Q: A cysteine follows a proline and a valine in a loop of the target, a response regulatory domain-containing protein from Flavobacteriaceae. What faces it in the 94-residue minibinder we start from?

Target: MNNKENLKILLTDDDPDDRDLFKEAISELNLKHPVEYCVNGLELLERLKSGGENPDLIFLDLNMPMLSGVETLEEIRKDPRFKNIPIIAIYSTSSSEADHKKTFLSGANAYVTKPVCFKQLKLLLEKVIETDWSKQIADSNMETFVISISK

Starting binder: MEEEEEERGFESFVEMVVEIYRRFPNDEEARYRYLKSQGASDRIVRLFLHVIKDFEEFLRDPDNDDRDRRLFTRFLRKEFRRFLDLLERERRRR

The two are predicted to dock like this:
Amino acid sequence: MNNKENLKILLTDDDPDDRDLFKEAISELNLKHPVEYCVNGLELLERLKSGGENPDLIFLDLNMPMLSGVETLEEIRKDPRFKNIPIIAIYSTSSSEADHKKTFLSGANAYVTKPVCFKQLKLLLEKVIETDWSKQIADSNMETFVISISK
Amino acid sequence: MEEEEEERGFESFVEMVVEIYRRFPNDEEARYRYLKSQGASDRIVRLFLHVIKDFEEFLRDPDNDDRDRRLFTRFLRKEFRRFLDLLERERRRR
């Protein structure tokens, strides 16, 4: 039996097509995890500060300029209420090691490349949901920070 | 109107990806040289090389179904929008 079958997932992504595909993947995997969506970092911050129940996991798409995404991360981590929420940064396959390092230092817990097919998106979701985030955060380093999906 | 213009731009982007993939099969160095010869910035070259590599890997998977093809199309649209954003930033720096 899973530790928590109803994880509250929050996805921040400015592309409505990406949000729709994420929703489809959750539905097709028959996962019962409720998913909330934010369109940018400001909306994410407002959602977290509104005093509602914290998400169990945040996906944060960083395809926008890294500086604005990094500022969002830094603002989230300044608040002790959100200090321990796992944040997974999603970035283009062309992202650099410098981008990964800056994101890690700013408080993201994992880094993934954006999936290129629906099969990969489903594999990503399964891997992330099954990850022991307490252990991942405790053991965090640059080599475990990047989550890759192998065929 | 704008949707039709964006769709035509997307189709041109995909045609360019396919053309470079076909013209230089399995030869990333040739693809790099070609893109540089066309005046592409380092960021644009990096985008195209990664998109072409992902396209090549997608085509090699015989188990791709309709949903995989739809997601790959949306991946291409996201990279096209990133391409447009990179071009706009380059123009603002001038």

A: The binder's third and fourth helices face that cysteine, C117, and its neighbours V116, F118 and K119. They also reach the target's S92 to S94 loop and an acidic patch around D14. All structures and binding outcomes here are computer predictions, not measurements.

Q: What does the binder swap E79Q do?

A: It is predicted to weaken binding. E79 only grazes the target's S92, and the mutant cannot be placed reliably, so the contacts leave the loss unexplained.

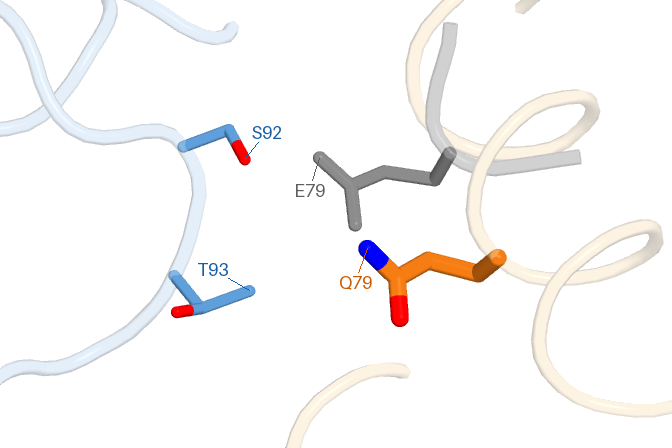
E79Q near target S92 and T93, with the old side chain gray, the new one orange and target residues blue. Each close-up shows one of several predicted models, with close polar atoms joined by dashes; only those that persist from model to model count as bonds in the text.

Q: What about D54E, D68N, R70A and R81F together?

A: Predicted binding weakens, and the pose is uncertain. In the parent sequence, the best design so far, D54 hydrogen-bonds to target T93, D68 to the backbone of F118 and K119, and R81 brushes D15. D68 and R70 also form salt bridges with K119 and E24, which neutral replacements cannot keep. No single swap can be blamed.

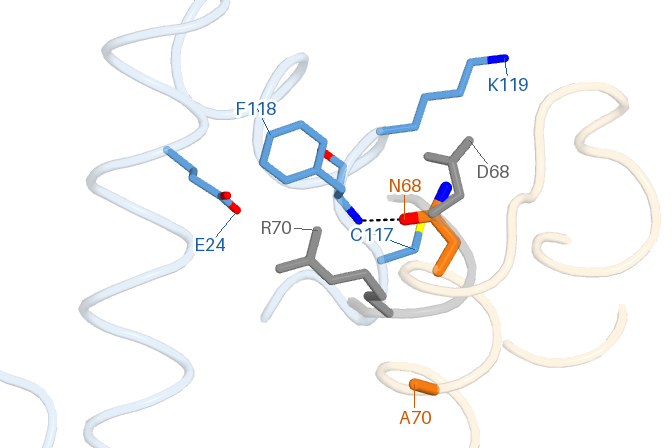
D68N and R70A with target E24, C117, F118 and K119.

Q: And F58I with D63Y?

A: This mutant is also predicted to weaken binding. Binder F58 rests on target C117, while D63, in a binder loop, hardly reaches K119. No dependable pose shows what their replacements do.

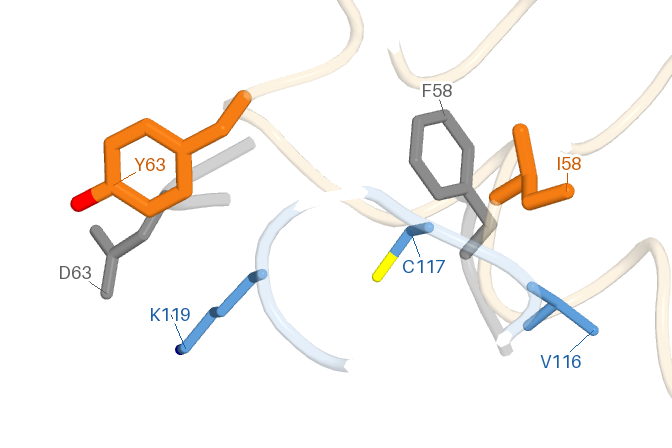
F58I and D63Y with target V116, C117 and K119.

Q: How does H50F fare with E79Q?

A: Weaker binding is predicted, again without a clear pose. Binder H50 lies against target T93 and S94 and hydrogen-bonds to the T93 backbone, a bond phenylalanine cannot make. But E79Q scores poorly alone, so H50F may not be the cause.

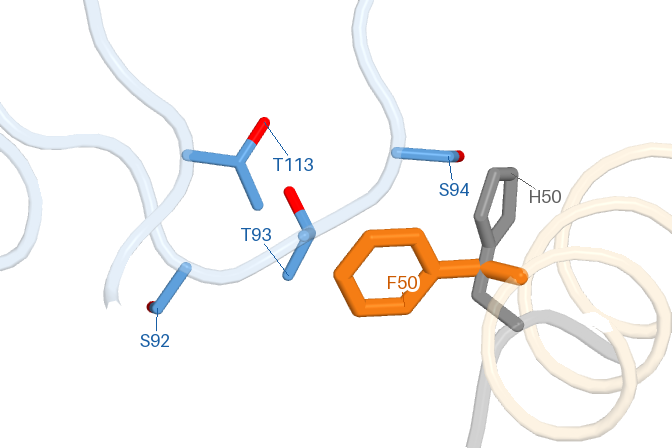
H50F with target S92, T93, S94 and T113.

Q: And H50F with E3P?

A: The pair is predicted to strengthen binding and enters the parent sequence. F50 still lies against target T93 and S94, and binder R46 gains a hydrogen bond to the S95 backbone. Position 3, in the first helix, has no lasting target contact either way. A ring seems to serve at position 50 without the histidine's bond, though neither swap is isolated.

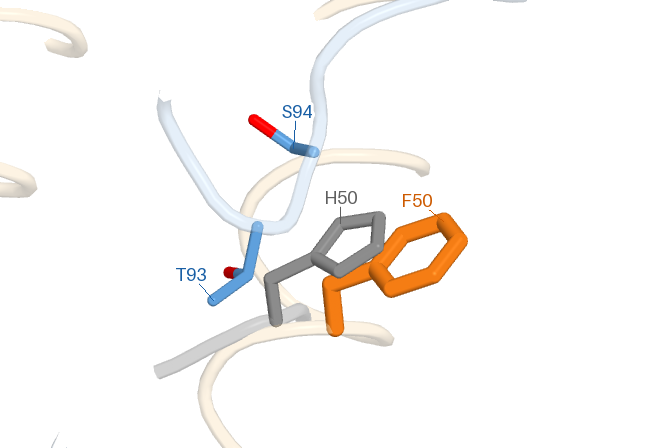
H50F with target T93 and S94.

Q: What does E79Q do in this background?

A: It is predicted to weaken binding sharply. Binder E79 now hydrogen-bonds to target S92, and the mutant has no trustworthy pose. The charged side chain may be the better acceptor in this arrangement.

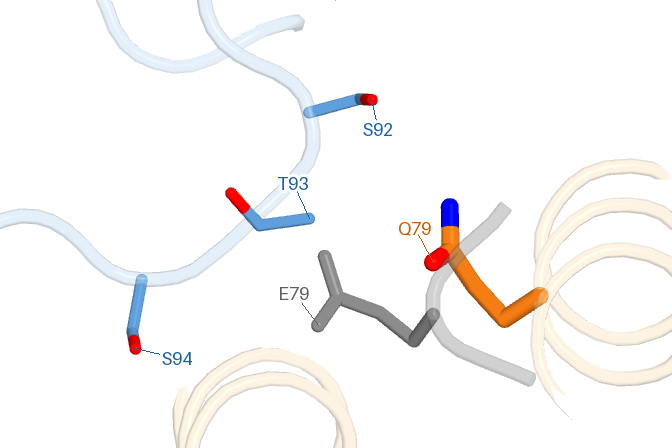
E79Q with target S92, T93 and S94.

Q: What about D68G, R70K and L71K?

A: Predicted binding falls steeply, with no reliable placement. On the fourth helix, D68 holds the target's F118 and K119 backbone, R70 pairs with E24, and L71 nestles among L21, V116, C117 and L121. Glycine removes the hydrogen-bonding side chain, and lysine at 71 brings charge to a hydrophobic patch. Either could be costly.

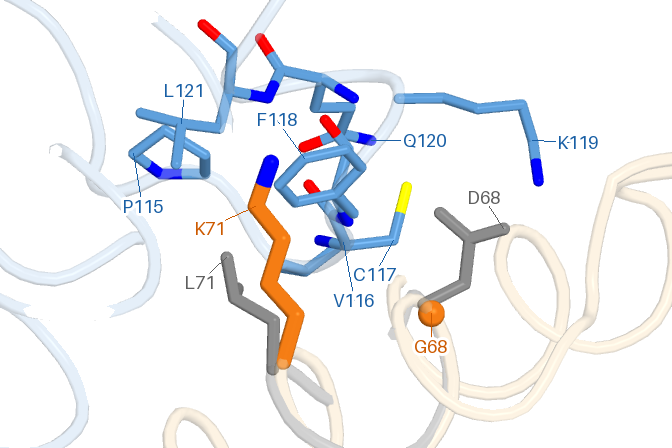
L71K and D68G laid onto the earlier pose, with target P115 through L121.

Q: And F72L with E79D?

A: These are predicted to weaken binding greatly. Binder F72 contacts target V116 and shares a backbone hydrogen bond with it, while E79 bonds to S92. Both replacements are smaller and might fall short, but the pose is too uncertain to tell.

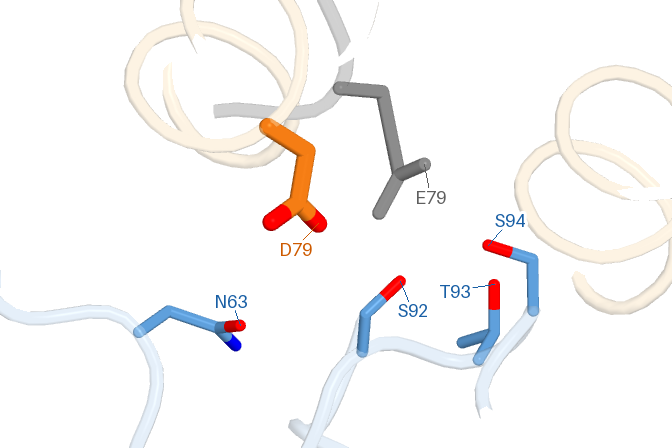
E79D laid onto the earlier pose, with target N63, S92, T93 and S94.

Q: What comes of D54Q, F58A and K78D?

A: They are predicted to strengthen binding, and all carry forward. Binder K78 forms salt bridges with the target's D13, D14, D18 and D61, but sits beside its positive K114. D78 instead pairs with K114 and hydrogen-bonds to N63, although it lies near the target's negative D61. Binder R74 picks up D13 and D14, perhaps compensating, and L71 gains F118.

Meanwhile, Q54 gives up the bond to T93 and A58 leaves C117. Binder R46 loses its backbone bonds to S94 and S95, and binder D61 its salt bridge to K119. The gain belongs to this rearrangement as a whole.

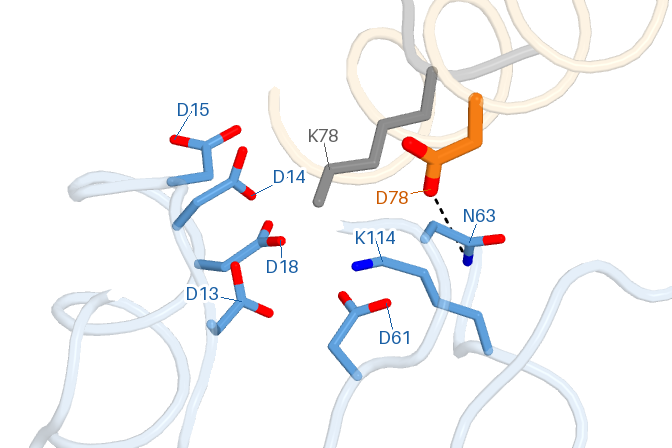
K78D with target D13, D14, D15, D18, D61, N63 and K114.

Q: How about R31L, E57V, F72L and E79Q?

A: Stronger binding is predicted, so all four join the parent sequence. Unlike E57, V57 reaches target V116 and Q120, and A58 now meets V116 too. Q79 trades E79's bonds to S92 and S94 for a bond to the S92 backbone and contact with T93. Binder D78 shifts from K114 to S92. Position 72 still only skims V116, and 31 stays off the interface. E79Q's effect seems to depend on its surroundings, or the other swaps outweigh it.

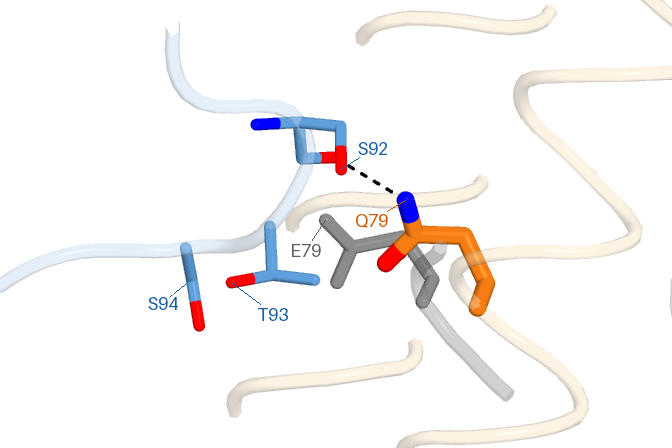
E79Q with target S92, T93 and S94.

Q: What does P62G do alone?

A: It is predicted to strengthen binding and is kept. This residue, in the loop between the binder's third and fourth helices, goes from no stable contact to brushing target C117. That explains little, though glycine's flexibility may help the helices settle.

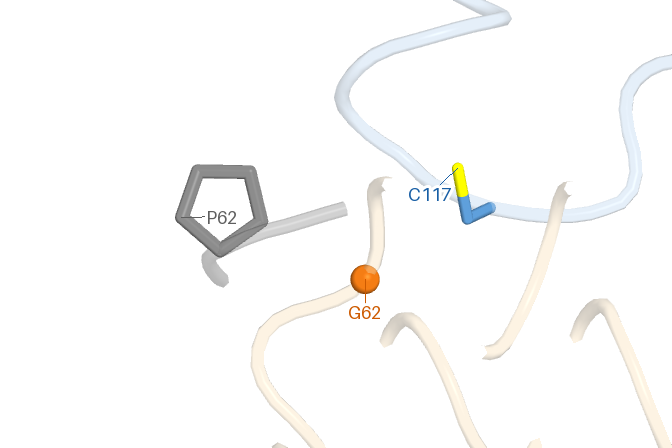
P62G near target C117, with the old binder laid onto the new pose.

Q: And E19A?

A: Predicted binding is essentially unchanged, and the swap is dropped. Neither residue at this first-helix position keeps contact with the target.

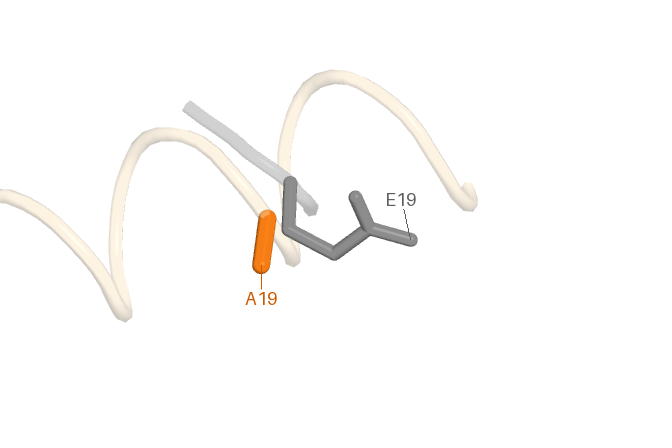
E19A, with no target residue close enough to draw.

Q: What about V57I with Q79N?

A: The mutant is predicted to strengthen binding and becomes the parent sequence. I57 keeps target V116 and Q120, while N79 keeps T93 and the bond to the S92 backbone. With the same partners, the contacts don't explain the gain, though a larger hydrophobic group or shorter amide may fit more snugly.

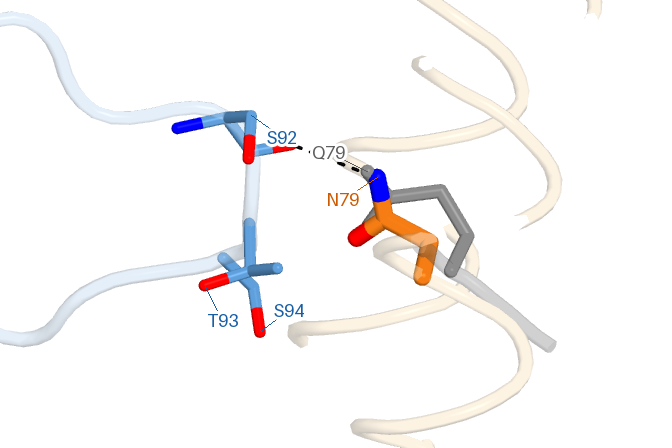
Q79N with target S92, T93 and S94.

Q: How does F75N fare?

A: It leaves predicted binding about level and is not kept. Like F75, N75 touches target V116, and it adds a hydrogen bond to the S92 backbone. Binder Q54 gains V116, while binder D61 leaves K119. A ring appears dispensable here.

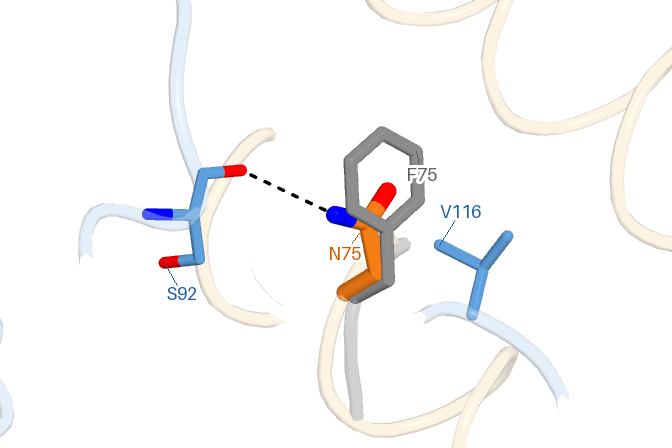
F75N with target S92 and V116.

Q: And D68V?

A: Binding is predicted to weaken severely, and no credible pose emerges. Binder D68 sits against target C117 and hydrogen-bonds to the F118 backbone, which valine's side chain cannot do. The asparagine and glycine mutants also fare poorly, albeit with other swaps, suggesting that the carboxylate matters.

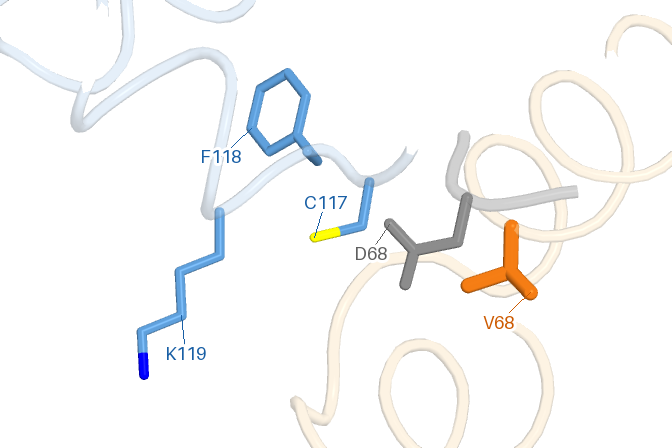
D68V with target C117, F118 and K119.

Q: What about L47D and R82H?

A: Predicted binding holds roughly steady, and neither is adopted. Binder L47 scarcely meets target S94, whereas D47 hydrogen-bonds to it. H82 rests on T93 as R82 does, and F75 gains S92. An added bond need not bring a net gain, perhaps because polar groups must shed water to form it.

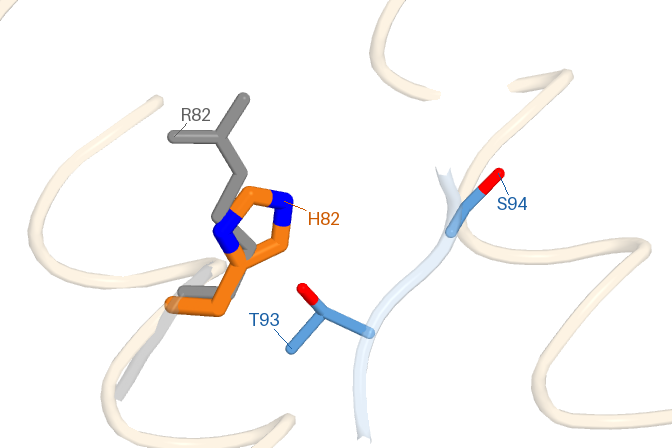
R82H with target T93 and S94.

Q: And F50N, Q54F and I57L?

A: They are predicted to weaken binding. Binder F50 spans target S92, T93, S94 and T113, but N50 retains only S94. L57 leaves V116 and Q120 for S150. F54 keeps T113 and adds V116, and F75 gains S92, but these apparently cannot offset the lost packing.

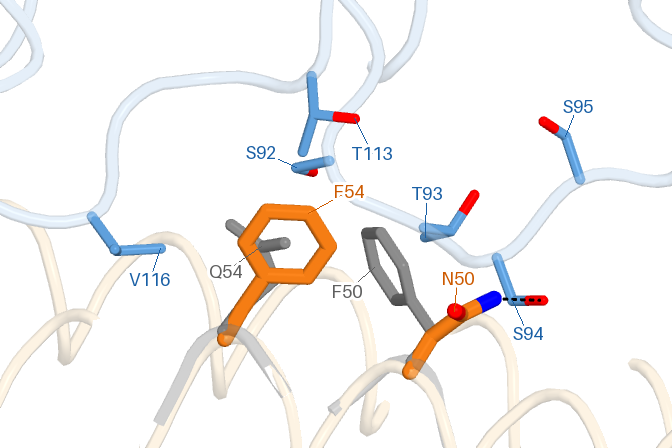
F50N and Q54F with target S92 through S95, T113 and V116.

Q: Which design comes out best overall?

A: The parent sequence carrying E3P, R31L, H50F, D54Q, E57I, F58A, P62G, F72L, K78D and E79N. It is predicted to bind far more strongly than the start, with a confidently modelled interface.

Final binder: MEPEEEERGFESFVEMVVEIYRRFPNDEEALYRYLKSQGASDRIVRLFLFVIKQFEIALRDGDNDDRDRRLLTRFLRDNFRRFLDLLERERRRR

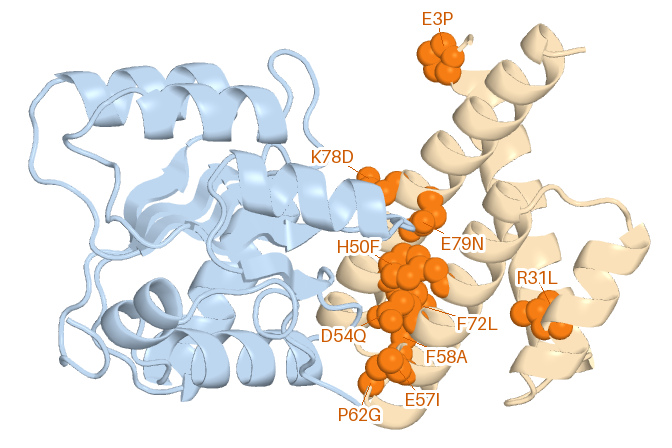
The final complex, with the target pale blue, the binder pale orange and changed side chains as orange spheres.

Q: What does this target want from a binder?

A: The predictions favor hydrophobic packing around target V116, from binder I57 and from L71, which also meets L21, C117 and F118. They favor an aspartate at binder position 68 for the F118 backbone, the clearest preference from a single swap. Along the target's S92 to S94 loop, they favor a ring at 50 and short hydrogen-bonding side chains at 78 and 79, though these arrive alongside other swaps. Binder R67 pairs with target E24 and E28, and R74 with D14, D15 and D18, but neither is varied. Glycine is preferred to proline at 62, while 75 tolerates asparagine.

The predictions argue against replacing D68 and, less directly, against charging position 71 or giving up the packing at 50 and 57. Swaps at 79 need judging in each new background.